# A minibinder against a Funneliformis protein

## The starting complex

The starting design was an 88-residue minibinder set against the strands and loops of 12159_t:CDS:1, a Funneliformis protein, or possibly one domain of it.

Starting design: DYDYYGDDDEYDPDYLPLLLYRKLLEDTRDFPSAALRRAARRRFYRWLRREFPNYNGPDYDYYRRDRREYPVDSPPVQAFLAEIRRLA

Target: MAMFVHVQAQDQAQNFGCKIKVYRPKQGAVYPFFSRQYIEYDVSDSCMTEGGDNGVNVGVISRTTGNKVYDVVKNGNLINTPRKLRFRINPIWATDGRKYYIRVTVNRRKSAISGDFTTVEEA

Binder helices 2 and 3 lay against target Phe34, and helix 3 also reached target Phe33, Pro91, Ile92 and Glu121. One binder loop faced target Arg88 and Asn90, and another ran beside target Tyr70 and Asp71.

All structures and binding outcomes here came from computation rather than experiment. At each step, a script mutated the reference, meaning the best design so far. Below, residues belong to the binder unless marked as the target's.

## The hydrophobic patch at target Phe34 and Ile92

Y21I likely made the binder looser than the reference. Tyr21, in helix 2, had rested against target Phe34, and the isoleucine variant could not be placed with confidence. A shorter, branched side chain may have been a poor substitute for the aromatic ring.

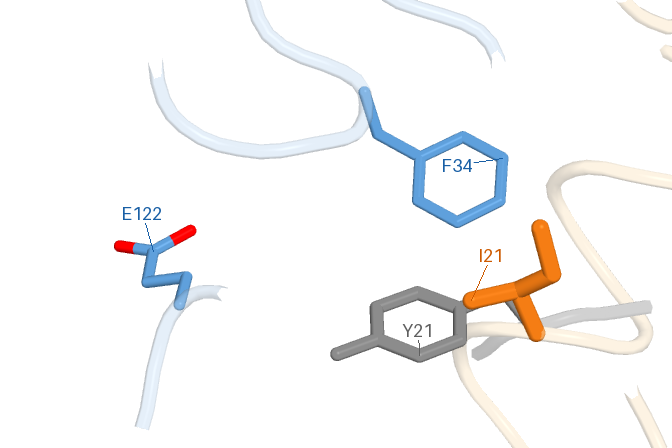
Y21I, overlaid on the earlier pose near target Phe34 and Glu122, with the old side chain gray, the new one orange and target residues blue. Here and below, any dashes link polar atoms that lie close in one sampled model; the text counts only contacts that most of the models share.

Judged against the reference, the Y55W variant had a looser predicted hold. Loop residue Tyr55 had touched both target Tyr70 and Ile92, whereas tryptophan kept only Ile92. The larger ring perhaps could not fit between them.

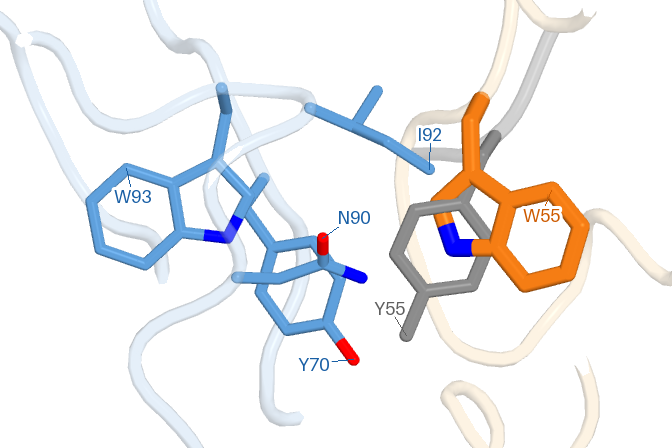
Y55W with target Tyr70, Asn90, Ile92 and Trp93.

P17F was predicted to make the design bind better. Pro17, in helix 2, had only grazed target Phe34 and Asn90, but phenylalanine packed against target Ile92. Covering that hydrophobic side chain probably outweighed the loss of Leu18's contact with target Phe34. This variant became the reference.

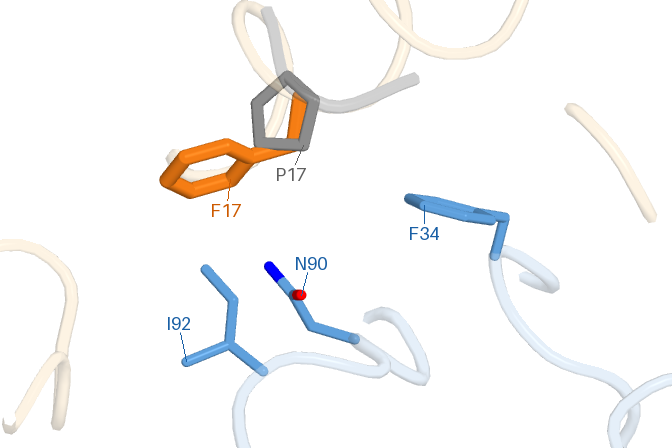
P17F with target Phe34, Asn90 and Ile92.

When F17L was introduced, the modelled complex was far weaker. Leucine merely brushed target Phe34, Asn90 and Ile92, although Leu18 regained target Phe34 and Arg41 packed against target Glu121. Together with the proline result, this suggested that position 17 needed the reach and broad face of an aromatic ring.

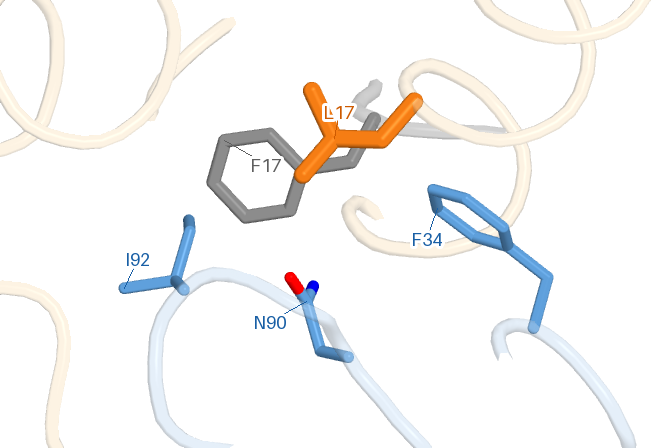
F17L with target Phe34, Asn90 and Ile92.

## Helix 1 and the central helices

The binder was next changed by E10W+R49V, and a large predicted impairment followed. Glu10, in helix 1, had formed a salt bridge with target Arg86. Arg49, in helix 3, had hydrogen-bonded to the backbone of target Pro91 and lain against target Ile92. Neither new side chain could supply the same polar chemistry, but the variant's pose was uncertain and the blame could not be divided.

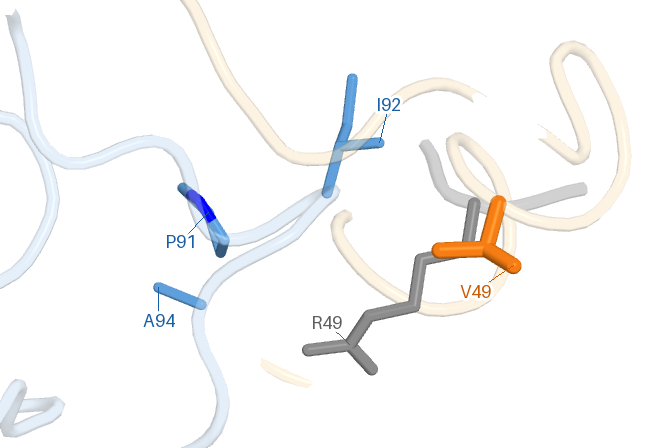
R49V, overlaid on the earlier pose, with target Pro91, Ile92 and Ala94.

If tested, D7E would be expected to come out level with the reference. Asp7, in helix 1, had scarcely reached target Arg36. The longer glutamate paired with target Arg86, and Tyr11 gained a backbone hydrogen bond to target Arg36. Such pairings may earn little where water competes for them, and the reference stood.

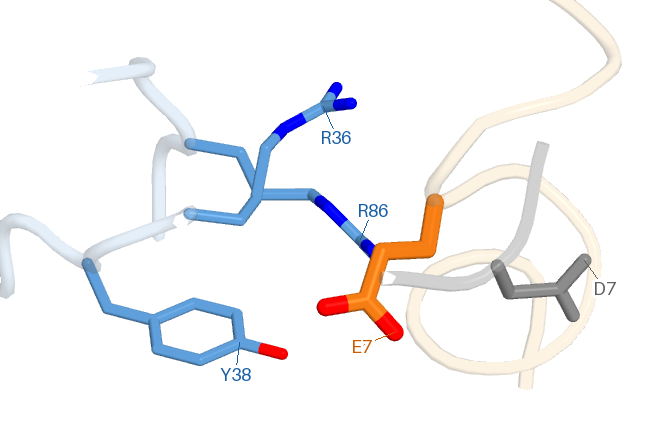
D7E with target Arg36, Tyr38 and Arg86.

Y4R+F44W likely loosened binding. Position 4, in helix 1, went from no stable contact to skimming target Arg86, a like charge. In helix 3, Trp44 kept the phenylalanine's contact with target Phe34 and added target Pro91, while packing also increased elsewhere. Charge repulsion or the ring's bulk might have been responsible, but neither mutation was tried alone.

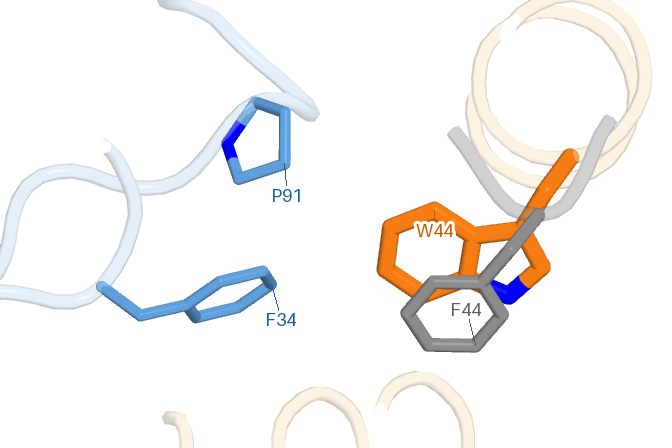
F44W with target Phe34 and Pro91.

The L18E variant's computed hold was looser than that of the reference. Leu18, in helix 2, had lightly touched target Arg88. Glutamate formed a salt bridge with it and packed against target Phe34. Despite other new polar contacts, Phe44 lost target Phe34 and Arg41 lost target Glu122. A charge beside the hydrophobic patch may have cost more than its pairing returned.

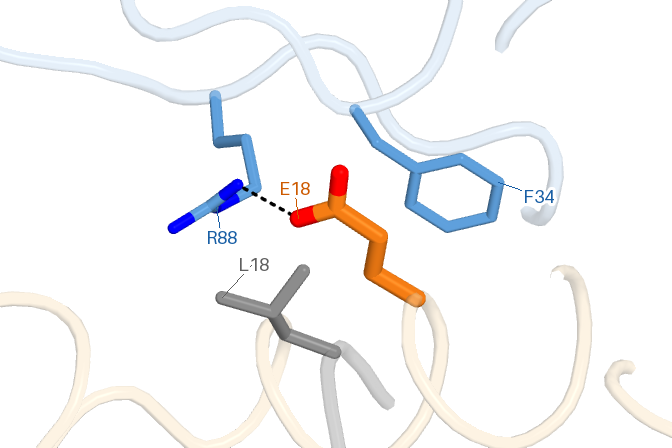
L18E with target Phe34 and Arg88.

D7N+E10D was predicted to make the design bind no differently, and it was not kept. Position 7 exchanged a faint contact with target Arg36 for one with target Arg86. Asp10 preserved the salt bridge to target Arg86, though not the glutamate's packing. This end of the binder appeared tolerant of conservative changes.

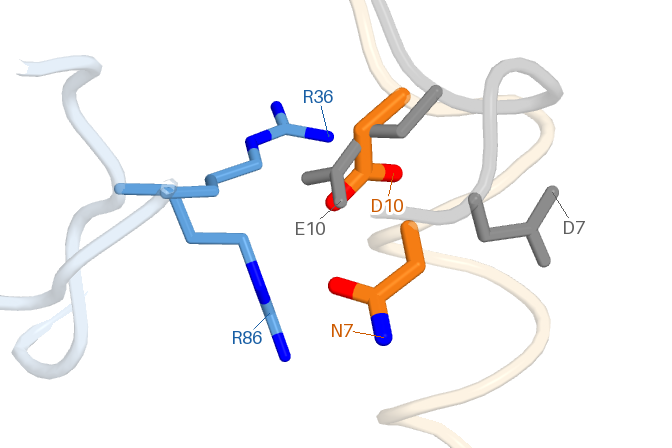
D7N+E10D with target Arg36 and Arg86.

## Around target Asn90 and Pro91

With Y45N, the predicted complex was much weaker. Tyr45, in helix 3, had spanned target Phe33, Pro91 and Glu121, whereas asparagine reached only Pro91. The small amide probably left bare a surface that the ring had covered.

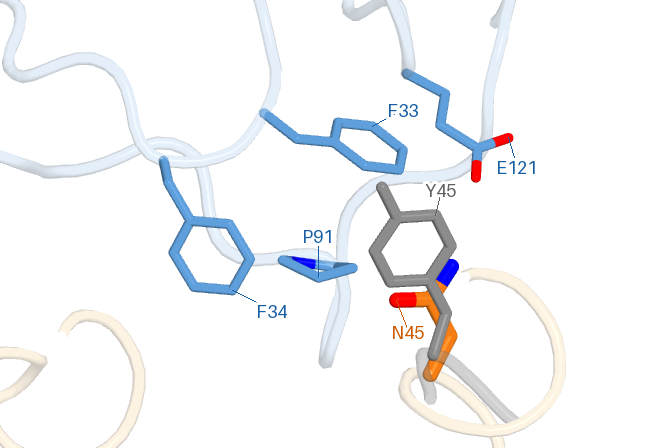
Y45N with target Phe33, Phe34, Pro91 and Glu121.

D14E brought a large impairment in computed binding. Like the aspartate before it, glutamate at this loop position packed against target Arg88 and Asn90 and hydrogen-bonded to Asn90. Elsewhere, Asp8 gained salt bridges to target Arg36 and Arg86, while Arg41 lost its own to target Glu122. These contacts did not explain so large a decline, though the extra methylene may have strained the loop.

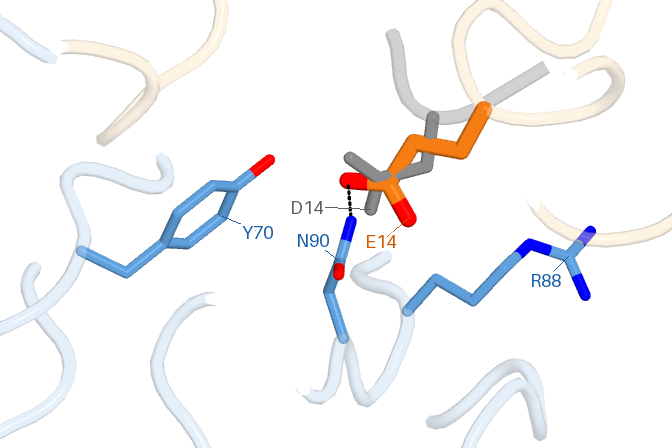
D14E with target Tyr70, Arg88 and Asn90.

R49Q should, by prediction, fall far behind the reference. As with the earlier variant containing valine here, no reliable pose emerged. Glutamine can donate hydrogen bonds, but it is shorter and uncharged, so it perhaps could not both reach the backbone of target Pro91 and cover target Ile92 as arginine had.

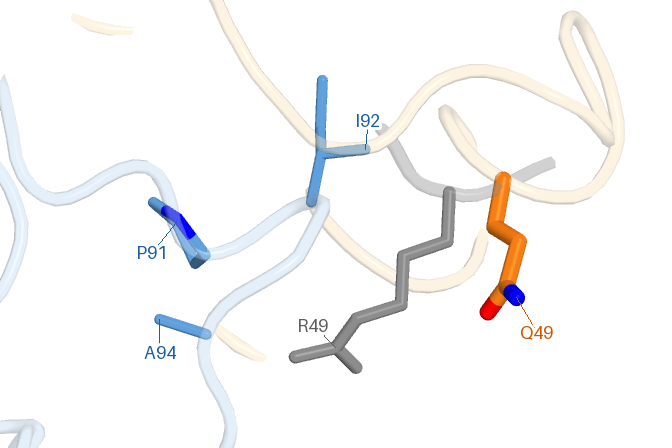
R49Q, overlaid on the earlier pose, with target Pro91, Ile92 and Ala94.

## The binder's outlying surface

D66L likely made the binder tighter. Neither side chain at this helix 4 position contacted the target consistently. Elsewhere, however, Asp14 gained a hydrogen bond to target Tyr70, Pro58 packed against the same residue, and Leu18 returned to target Phe34. Leucine favors helices more than aspartate does and may have steadied the fold. This variant, carrying P17F+D66L, became the reference.

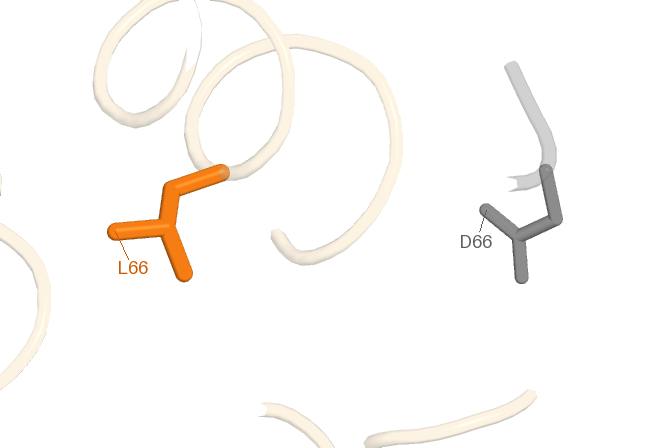
D66L, with the old binder overlaid on the new pose and no target residue near enough to draw.

The E10Y variant's modelled hold was neither firmer nor looser, so the reference stayed. In this background Glu10 no longer engaged target Arg86, and tyrosine found no lasting partner either, which probably explained the indifference.

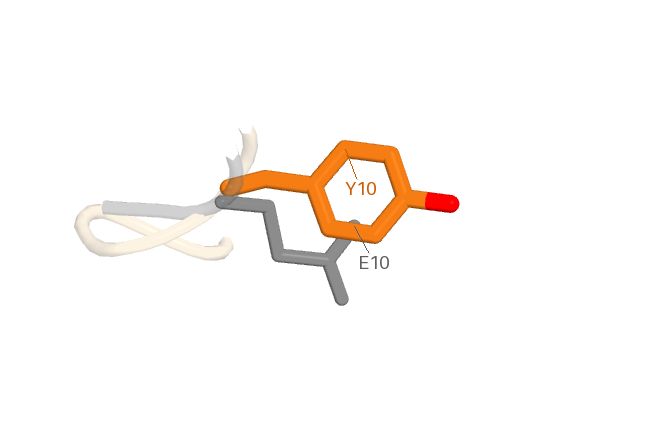
E10Y, with no target residue in range.

D30N+Y63L was predicted to improve binding. Position 30, in a loop, and position 63, in helix 4, had no persistent target contacts before or after. Arg49 gained a hydrogen bond to the backbone of target Ala94, and Pro58 moved from target Tyr70 to Asp71. Hydrogen bonds from Asp14 to target Tyr70 and from Tyr45 to target Glu121 disappeared. The benefit was presumably indirect and could not be assigned to either mutation. Both entered the reference.

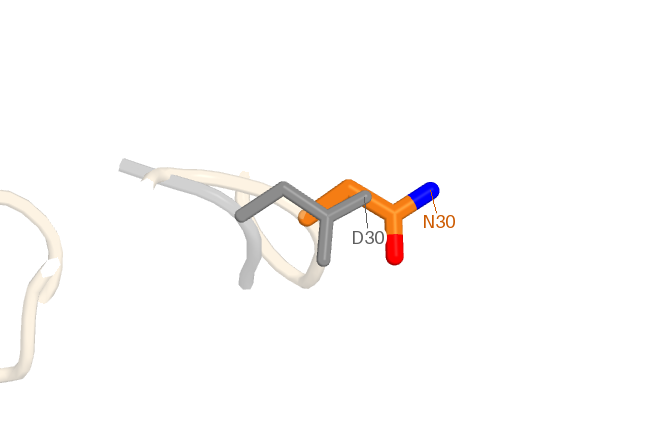
D30N, with no target residue close enough to show.

## Beside target Tyr70 and Phe34

When G57R was introduced, the computed complex was far weaker. Loop residue Gly57 had made only glancing contact with target Tyr70 and Asp71. Arginine packed against both and hydrogen-bonded to the backbone of target Val72. However, Asn56 lost its backbone pairing with target Asp71, Tyr55 its hydrogen bond to target Tyr70, and Arg38 its salt bridge to target Glu121. Glycine probably allowed a loop shape that arginine could not adopt.

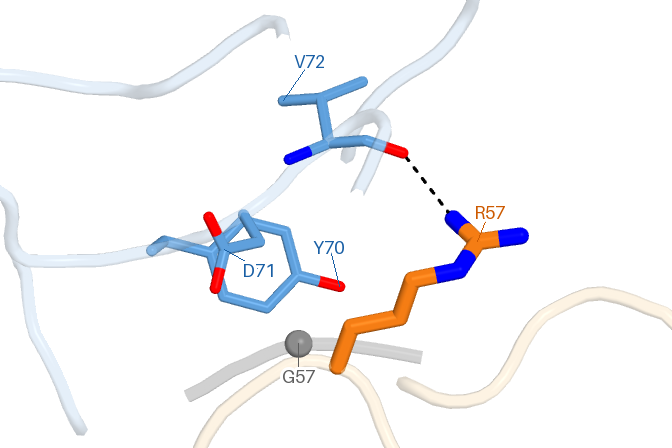
G57R with target Tyr70, Asp71 and Val72.

P13A was followed by a predicted impairment. Pro13 had just brushed target Tyr70, and alanine lost even that contact. Pro58 also left target Asp71, and Arg38 parted from target Glu121. Proline's rigidity may have helped to position the loop carrying Asp14.

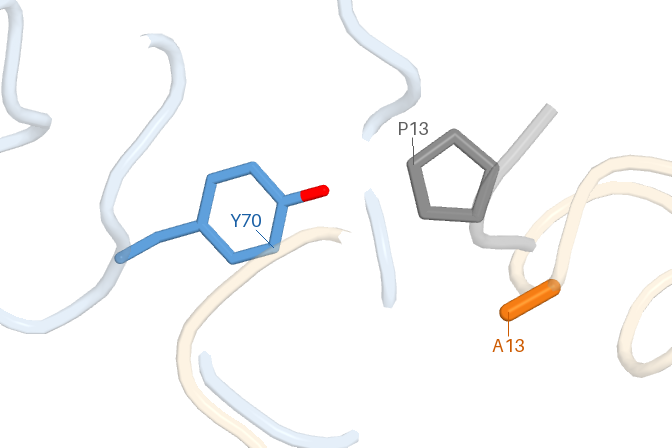
P13A with target Tyr70.

D14F+Y21D would be expected to finish far behind the reference. Phe14 kept the packing against target Arg88 and Asn90 and added target Phe34, but gave up the hydrogen bond to Asn90. Asp21 still touched target Phe34 but placed a negative charge near target Glu122, whose salt bridge with Arg41 was lost. Either mutation could have contributed, since both positions had already appeared sensitive.

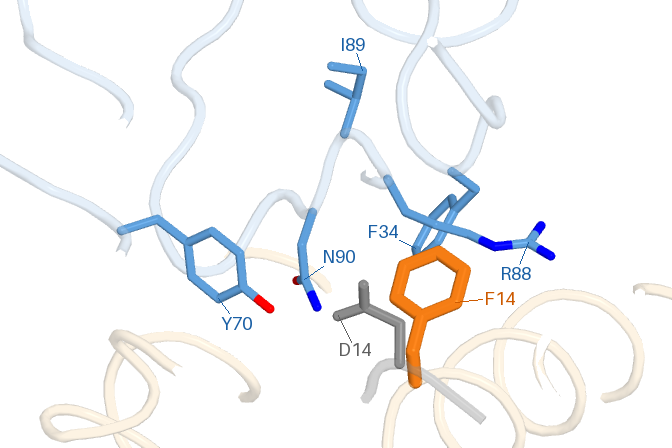
D14F with target Phe34, Tyr70, Arg88, Ile89 and Asn90.

## The assembled interface

The best design carried P17F+D30N+Y63L+D66L. Its predicted binding was far better than that of the start, and its interface was modelled with confidence.

Final design: DYDYYGDDDEYDPDYLFLLLYRKLLEDTRNFPSAALRRAARRRFYRWLRREFPNYNGPDYDYLRRLRREYPVDSPPVQAFLAEIRRLA

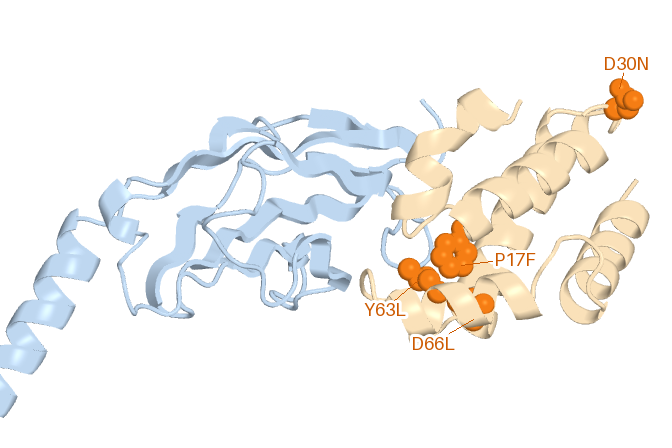
The final complex, with the target pale blue, the binder pale orange and side chains that differ from the start as orange spheres.

## What this target wants from a binder

The predictions favored hydrophobic cover over target Phe33, Phe34, Pro91 and Ile92. Aromatic rings at binder positions 17, 21, 45 and 55 supplied it, supported by Leu18, Phe44, Leu48 and Phe52. Size mattered: smaller side chains fared worse at 17, 21 and 45, as did a larger ring at 55.

Around this patch, the models preferred precise polar contacts: a short aspartate at 14 for target Asn90, a long arginine at 49 for the backbone of target Pro91 and Ala94, and Asn56 paired backbone to backbone with target Asp71. Gly57 and Pro13 were worth keeping, probably for loop shape. Complementary charges lined the rim, with Asp8 and Asp12 facing target Arg88, and Arg38, Arg41 and Arg42 facing target Glu121 and Glu122.

The predictions argued against putting acidic side chains beside target Phe34, and against adding contacts at the expense of existing backbone pairing. Changes at positions 7 and 10 offered no gain, whereas mutations away from the interface improved computed binding, possibly by supporting the fold.